# Editing an antibody Fv against a Cysteiniphilum antidote protein

The target is the addiction module antidote protein from Cysteiniphilum: MNKNIEQNTTDYHAHLIQSLHDKEEAVAYLEVALEEYENDGDSQAFMLALKNIVEAQGGVGSLSKKTGLDRAHLYRVLSSKGNPRFITLGNILKALGFKLSVNSV

The starting Fv, with VH and VL each numbered sequentially: VH: EVQLVQSGAEVKKPGESLRISCKGSGYSYTFGPVSWVRQMPGKGLEWMGRIYLLAGLANYSPSFQGHVTLSADKSISTAYLQWSSLKASDTAIYYCARSKFGYRNTFDSWGQGTLVTVSS VL: DIQMTQSPSSLSASVGDRVTITCRASQSIDDELNWYQQKPGKAPKLLIYAASNLGSGVPSRFSGRLSGTDFTLTISSLQPEDFATYYCQQSESPPLTFGQGTKVEIK

Modelled complex:
């Protein structure tokens, strides 16, 4: 098995997280995730995107402090099978420095 | 909607070099890999490799390692497939495909294909 | 490498028929299996991802199921626009591999 192939896949995740340190990039990434969710209803892909932003923006530890939610709760919420209540999602987005807005279609 | 537009058909001789392109639109094009898929005349689909535009990192199928080069220019949202020395067996249709957002290995958008004909 | 064995290689059917195509993985791939439709002269189109999720804009007559390493694509009532070649593709690990294809022809 070629180690370089496996490392290249891992290296992409690291580059993604690095790019998401920039808040403008993180907003663009989250907007893409929401648009894709609106098109196909794929909540797993959306929750993955949110997890990646949290990882880039200080991690679950920082988020736990900002939201007052414990780490175990946040890990469950941010999993691919997570289904946070709307209030919880709102608190996470606020802690990340994001604001929800609505546009008519 | 994201659309992938590939460069036009090519007629080449063995030994010549070639680079074909795949240009995408929309924000999602840069956040995931773009794959290249070969379809030889009358045959099925073969994954050649992928490139992550964000990082410029490429993965190759062992069958194509060393024969082709994948590259990208993120600033113009374009991926490239290149041969330094074409063979007659490279005659095929080549598709680029974008991975579905949040997925690495699921191709939800495809270019129209580029026919490459290599003959003496 | 993960091999995908697709069957049948071709079939003939009439409009309205129920059509089932199968694909077997050479090893466990969980639900990491996609289905594509390709019409002559056209690029493939994603139908099903993660074994059972419909792609965007895909009609509900298409469905996917898995049992172990066996995967099925079902078209519940074949329409004239469904005559095409269908490919499965494992999405578990590189090198990504496709089944050899199933051509669905009008009877």
């Amino acid at each position: 098995m070629n180690k370089n192939i496996e490392q290249n896949t891992t290296d992409y995740h690291a580059h993604l997280i690095q790019s998401l340190h920039d808040k403008e990039e993180a907003v663009a990434y989250l907007e893409v995730a929401l648009e894709e969710y609106e098109n196909d209803g794929d909540s797993q892909a959306f929750m993955l995107a949110l997890k990646n932003i949290v990882e880039a923006q200080g991690g679950v530890g920082s988020l736990s402090k900002k939201t007052g939610l414990d780490r175990a709760h946040l890990y469950r919420v941010l999993s691919s099978k997570g289904n946070p209540r709307f209030i919880t999602l709102g608190n996470i987005l606020k802690a990340l420095g994001f604001k929800l807005s609505v546009n008519s279609v | 909607e994201v659309q992938l537009v590939q460069s036009g058909a090519e007629v080449k001789k063995p030994g010549e070099s070639l680079r074909i392109s795949c240009k995408g639109s929309g924000y999602s094009y840069t956040f995931g890999p773009v794959s290249w898929v070969r379809q030889m005349p009358g045959k099925g689909l073969e994954w050649m490799g992928r490139i992550y535009l964000l990082a410029g990192l490429a993965n190759y199928s062992p069958s194509f390692q060393g024969h082709v080069t994948l590259s990208a220019d993120k600033s113009i949202s374009t991926a490239y497939l290149q041969w330094s020395s074409l063979k007659a067996s490279d005659t095929a249709i080549y598709y680029c495909a974008r991975s579905k957002f949040g997925y690495r290995n699921t191709f939800d958008s495809w270019g129209q294909g580029t026919l490459v004909t290599v003959s003496s | 490498d993960i091999q995908m064995t697709q069957s049948p290689s071709s079939l003939s059917a009439s409009v309205g028929d129920r059509v089932t195509i199968t694909c077997r993985a050479s090893q466990s791939i969980d639900d990491e299996l996609n289905w594509y439709q390709q019409k002559p002269g056209k690029a493939p189109k994603l139908l099903i991802y993660a074994a059972s999720n419909l792609g965007s804009g895909v009609p509900s007559r298409f469905s996917g199921r898995l049992s172990g390493t066996d995967f099925t694509l079902t078209i519940s009532s074949l329409q004239p626009e469904d005559f095409a070649t269908y490919y499965c593709q494992q999405s578990e690990s590189p090198p990504l591999t496709f089944g050899q294809g199933t051509k669905v022809e009008i009877k």

Every structure and binding outcome here comes from prediction rather than measurement.

1. Under VH A58L and R98G, interaction with the target is predicted to be strongly disfavoured. In the starting design, VH A58 has no steady contact and VH R98, at the base of CDR-H3, only grazes target E36. The variant cannot be placed reliably, and so little contact hardly explains why; perhaps these residues support the loops. The starting design remains the current lead.

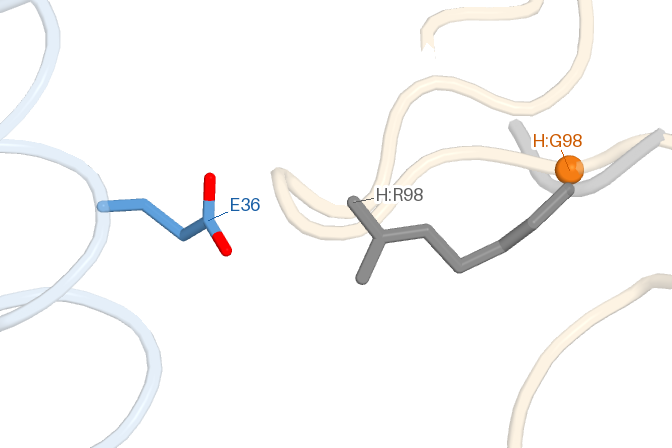
VH R98G is laid onto the earlier pose near target E36, with the old side chain gray, the new one orange and the target blue. Here and below, any dashes link polar atoms that lie close in one sampled model; the description keeps to bonds found in a majority of the models.

2. What VH L54Y and N59R do to predicted binding is weaken it. VH L54 in CDR-H2 lies against target Y12, L16 and S19, while VH N59 just brushes target N8. Tyrosine may be too bulky for the leucine's site, but without a trustworthy model of the complex, neither edit can be singled out. Both are dropped.

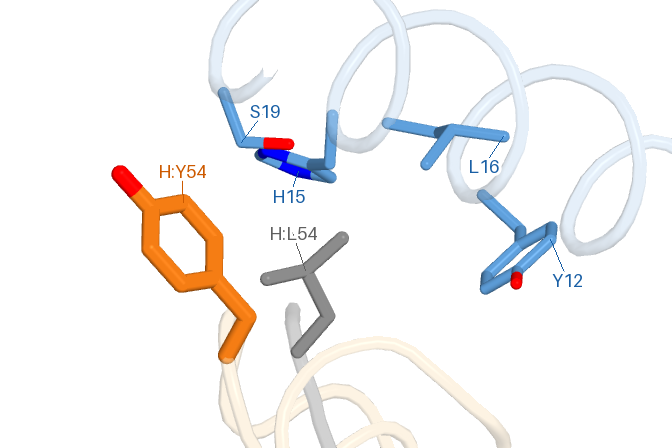
VH L54Y is shown with target Y12, H15, L16 and S19.

3. Put simply, VH R50H, F101Y and R104L are expected to make this binder stick less tightly. Neither arginine has much contact, but VH F101 in CDR-H3 nestles among target Y29, V32, A33, E36 and A49. An added hydroxyl could be costly on that largely nonpolar surface, though the variant gives no dependable pose to check. The current lead stands.

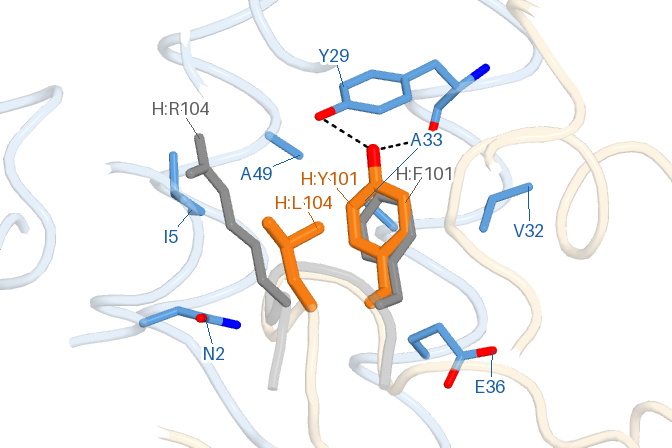
VH F101Y and R104L appear with target I5, Y29, V32, A33, E36 and A49.

4. Under VH F31I and Y52S, the modelled interaction is essentially unaffected. VH F31 in CDR-H1 covers target E25, A28, Y29 and V32; isoleucine keeps only the Y29 packing and the backbone hydrogen bond to target Y12. Serine gives up most of VH Y52's contact with target Y12. Meanwhile VH Y27 picks up target E25 and Y29, which may compensate. Neither edit is kept.

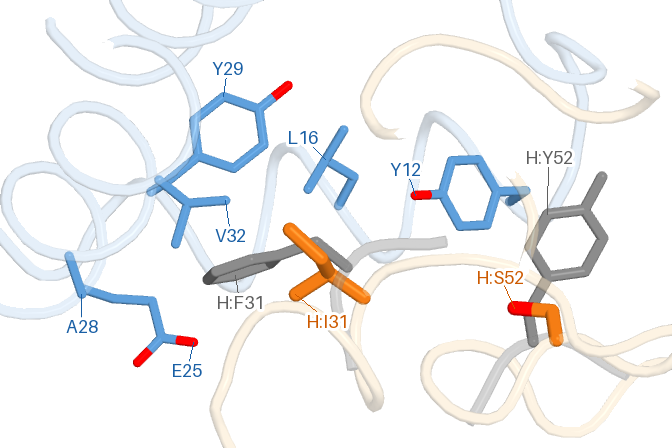
VH F31I and Y52S are drawn with target Y12, E25, A28, Y29 and V32.

5. What VH G32R, VH R104F and VL S91A do to computed binding is strengthen it. Where glycine merely skimmed target Y12, VH R32 forms a salt bridge with target E36. VH F104 replaces a scarcely engaged arginine, resting on target N8 and Y12 and bonding through its backbone to target N4. VL A91 hardly reaches that N4. Charge pairing and aromatic packing plausibly both contribute, despite some lost packing at VH F31 and L54. All three edits enter the current lead.

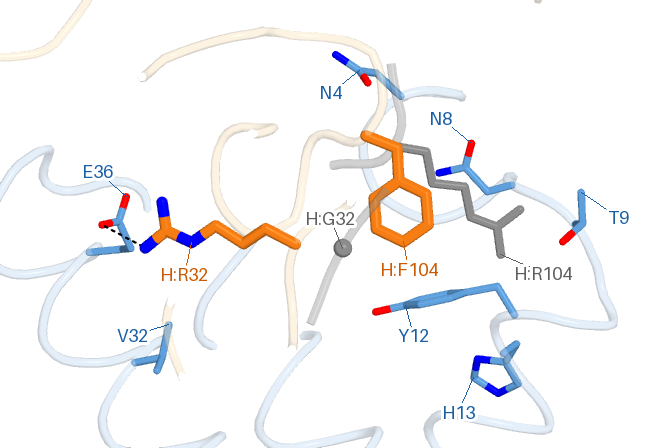
VH R104F and G32R are shown with target N4, N8, Y12 and E36.

6. Put simply, VH A55P and F104P leave the binder predicted to stick much as before. VH P55 meets target H15 just as alanine does. VH P104 retains target N8 but loses the Y12 packing and the hydrogen bonds to N4, consistent with proline having no aromatic ring or backbone NH. The contacts do not explain why this costs so little. The current lead is unchanged.

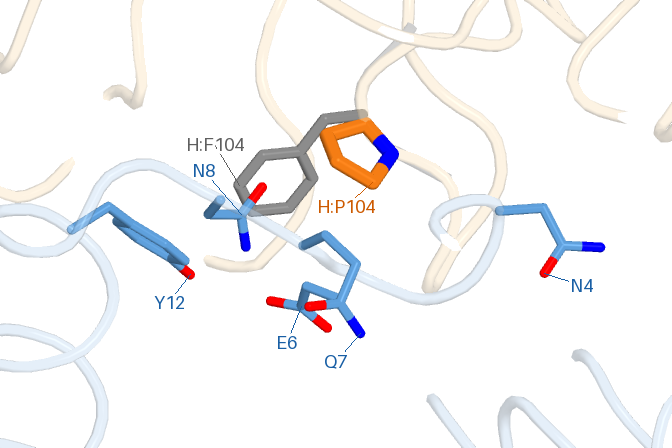
VH F104P appears with target N4, E6, Q7, N8 and Y12.

7. Under VH A55N and D108N, interaction is predicted to be favoured. VH D108 in CDR-H3 holds a negative charge close to target E36, and the similarly sized, neutral asparagine turns that encounter into a hydrogen bond. VH N55 stays against target H15, while VH L54 trades target S19 for Y12 and H15. Relief of repulsion is the likeliest reason, although the edits are not separated. Both are carried forward.

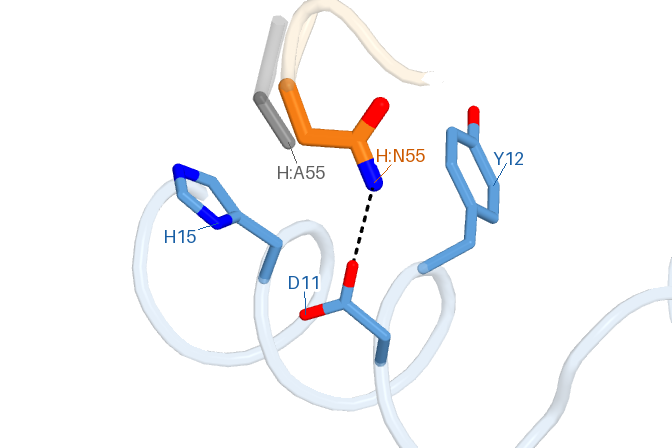
VH A55N is drawn beside target D11, Y12 and H15.

8. What VH R32P, VH Y103W and VL E92D do to modelled binding is weaken it. Proline removes the salt bridge from VH R32 to target E36, and a new one from VH R98 apparently does not make up for it. The other edits look milder: VH W103 still hydrogen-bonds to target D42, and VL D92 still pairs with target K3. Suspicion therefore falls on R32P, and none is kept.

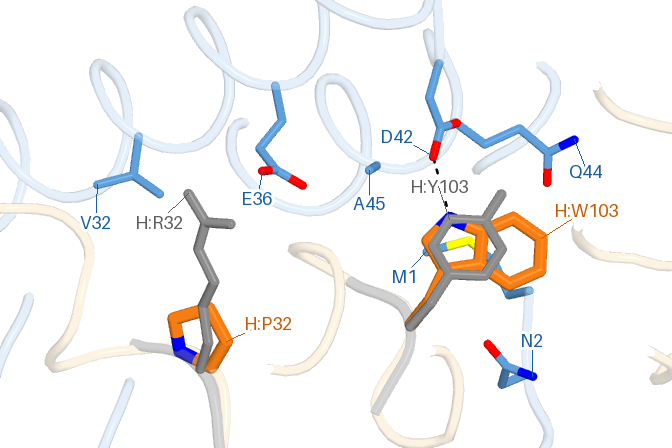
VH Y103W and R32P are shown with target M1, N2, E36 and D42.

9. Put simply, with VH S28R, VH L57E and VL P94D the binder is expected to hold about as tightly as before. VH R28 gains a salt bridge to target E25, whereas VH E57 abandons leucine's contact with target N8 and brings its charge near target D11. VL position 94 stays clear of the target. These effects may cancel, or each may be small. The current lead stays.

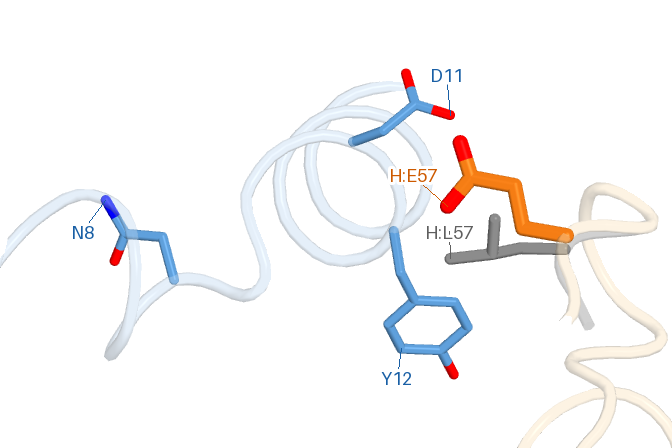
VH L57E appears with target N8, D11 and Y12.

10. Under VH S28G, F31R and L54D, the computed interaction is heavily disfavoured. VH F31 and L54 in the current lead together cover target Y12, H15, L16, A28 and Y29. Their replacements find polar partners, VH R31 with target S19 and E25 and VH D54 with target Y12 and H15, but neither covers target L16. Those bonds probably cannot repay the lost hydrophobic burial. VH position 28 remains marginal, and the edits are discarded.

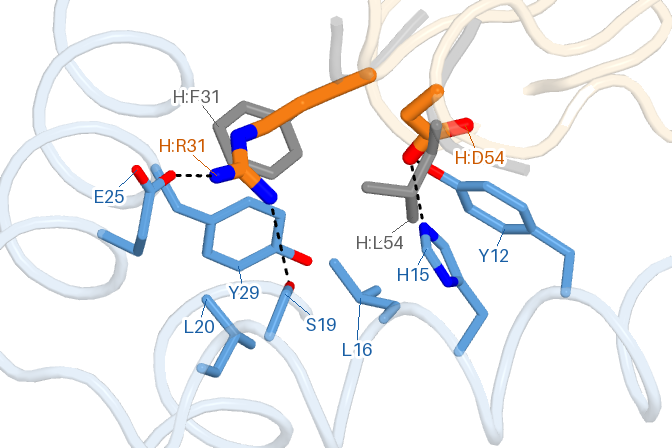
VH F31R and L54D are drawn with target Y12, H15, L16, S19, E25 and Y29.

11. What VH S28K and F31V do to predicted binding is weaken it sharply. VH K28 leans on target V32, which serine only skirted, but VH V31 loses target L16 and A28 while keeping Y29. Valine may be too short for this site. Isoleucine was tolerated in step 4 in a different background, so a ring is not always required, and the lysine may share the blame. Neither edit survives.

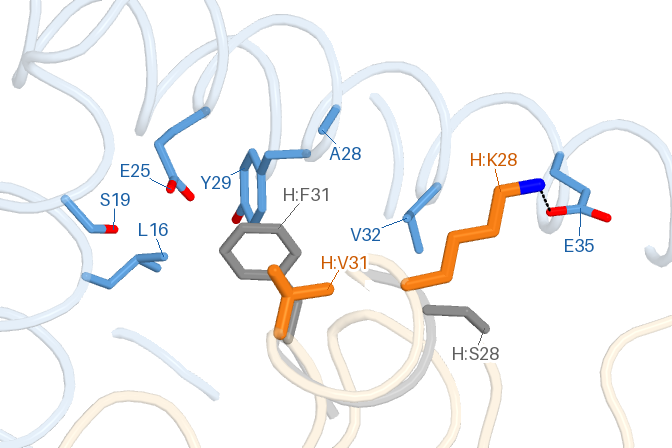
VH F31V and S28K are shown with target L16, A28, Y29 and V32.

12. Put simply, VH S28Y, F31Y and Y103D make the modelled binder stick far less tightly. VH Y28 and Y31 both pack and add hydrogen bonds, to target E35 and E25 respectively. VH D103, however, loses the tyrosine's hold on target M1 and D42. An acid is probably unwelcome beside target D42, although burying the hydroxyl of VH Y31 could also carry a cost. The current lead is retained.

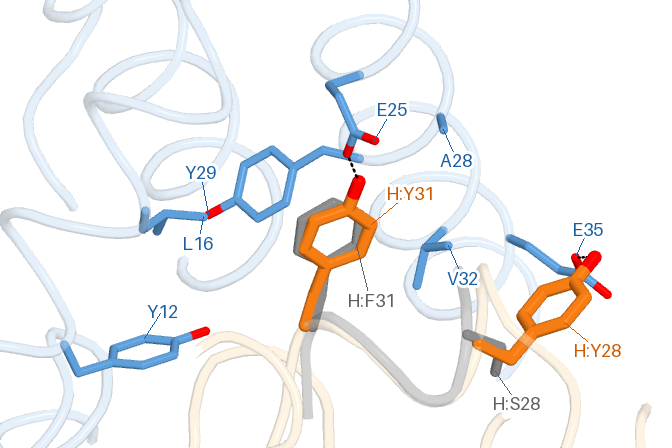
VH F31Y and S28Y appear with target L16, E25, Y29, V32 and E35.

13. Under VH Y27G, L57V and K100P, interaction is expected to be greatly disfavoured. In the current lead, VH Y27 lies on target E25 and A28, VH L57 meets target N8, and VH K100 forms salt bridges with target D40 and D42. No convincing bound arrangement emerges for the variant. Losing both a ring and a well-paired charge could account for that, and proline may also distort CDR-H3. All three are dropped.

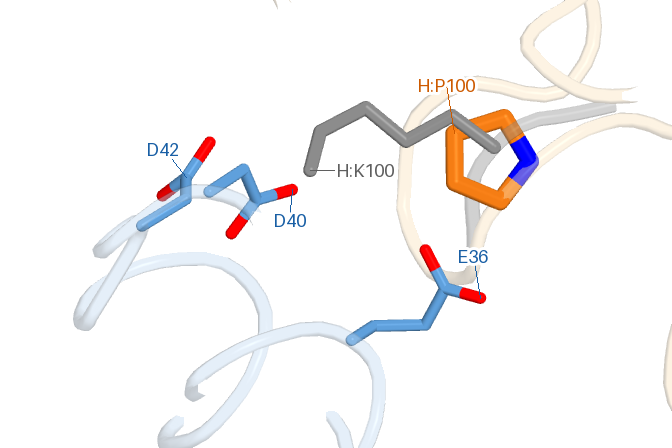
VH K100P is drawn with target E36, D40 and D42.

14. What VH R32G and F104R do to computed binding is weaken it markedly. These reverse the VH edits of step 5. Target E36 loses both its salt bridge to VH R32 and its hydrogen bond to VH N108. VH R104 leaves target Y12 and engages target N4, E6 and T9, evidently without compensating. This suggests that VH R32, F104 or both matter considerably, and the current lead keeps them.

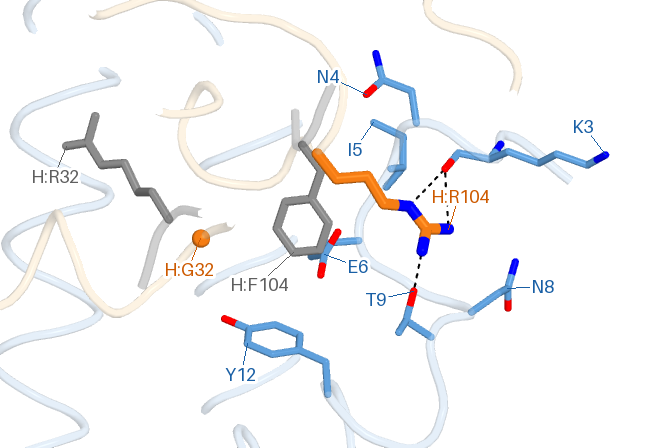
VH F104R and R32G are shown with target N4, E6, T9 and Y12.

15. Put simply, VH L57E and Y103R are predicted to make the binder stick more tightly. VH R103 converts tyrosine's hydrogen bond with target D42 into a salt bridge, bonds to target Q44 and pairs backbones with target I5. VH E57 hydrogen-bonds to the backbone of target Y12, though it sits near the like charge of target D11. Since L57E brought no net gain alongside other edits in step 9, the arginine seems the likelier contributor. Both join the current lead.

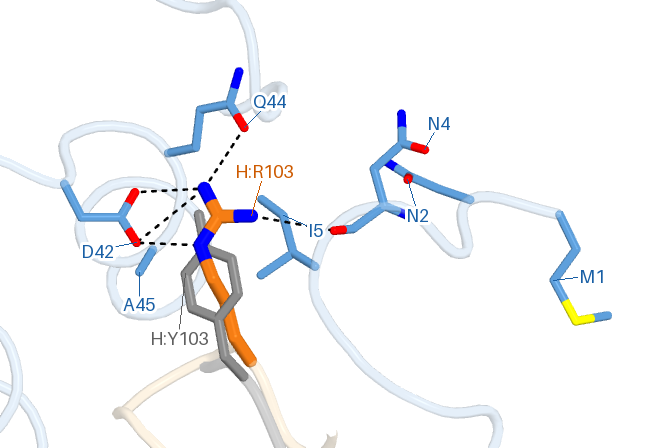
VH Y103R appears with target M1, I5, D42 and Q44.

16. Under VH Y52I and VL Y49R, the predicted interaction is about the same. VH I52 keeps target Y12 but lets go of T9, while VL R49, a framework residue, adds a salt bridge to its packing against target D42. With VH K100 and R103 already paired to that aspartate, more positive charge may add little, or the edits may offset each other. Neither is adopted.

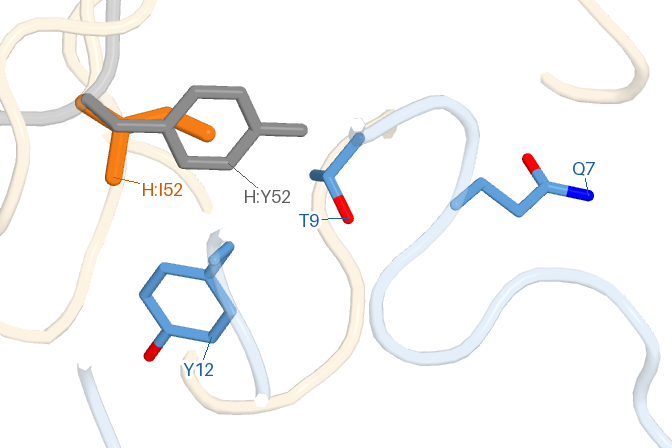
VH Y52I is drawn with target Q7, T9 and Y12.

The best design overall comes from step 15 and carries VH G32R, A55N, L57E, Y103R, R104F and D108N with VL S91A. Its interface is confidently modelled, and it is predicted to bind far better than the start.

The final sequence: VH: EVQLVQSGAEVKKPGESLRISCKGSGYSYTFRPVSWVRQMPGKGLEWMGRIYLLNGEANYSPSFQGHVTLSADKSISTAYLQWSSLKASDTAIYYCARSKFGRFNTFNSWGQGTLVTVSS VL: DIQMTQSPSSLSASVGDRVTITCRASQSIDDELNWYQQKPGKAPKLLIYAASNLGSGVPSRFSGRLSGTDFTLTISSLQPEDFATYYCQQAESPPLTFGQGTKVEIK

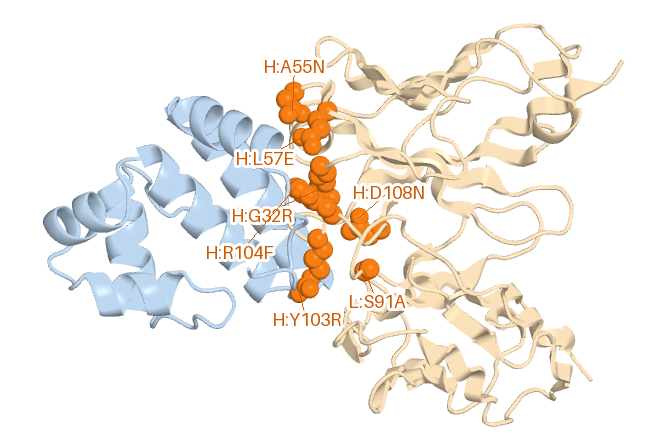
The whole final complex shows the target in pale blue, the binder in pale orange and the side chains changed from the start as orange spheres.

Against this target, the predictions favour a hydrophobic centre with positive charge along its acidic edge. VH F101 fills the surface around target Y29, V32, A33 and A49, while VH F31, L54 and F104 cover target Y12, L16 and Y29. Sizeable nonpolar side chains appear to suit these positions, with some latitude for isoleucine at VH 31 and proline at VH 104. At the edge, the models favour VH R32 and a neutral VH N108 facing target E36, and VH K100 and R103 facing the target's D40 and D42 patch. VH 52 and 55 look more permissive.

The predictions argue against acids facing that edge, against glycine or proline in place of its basic partners, and against charged or hydroxyl-bearing replacements in the hydrophobic centre, even when they make new hydrogen bonds. Because the edits always come in groups, each of these preferences remains an inference.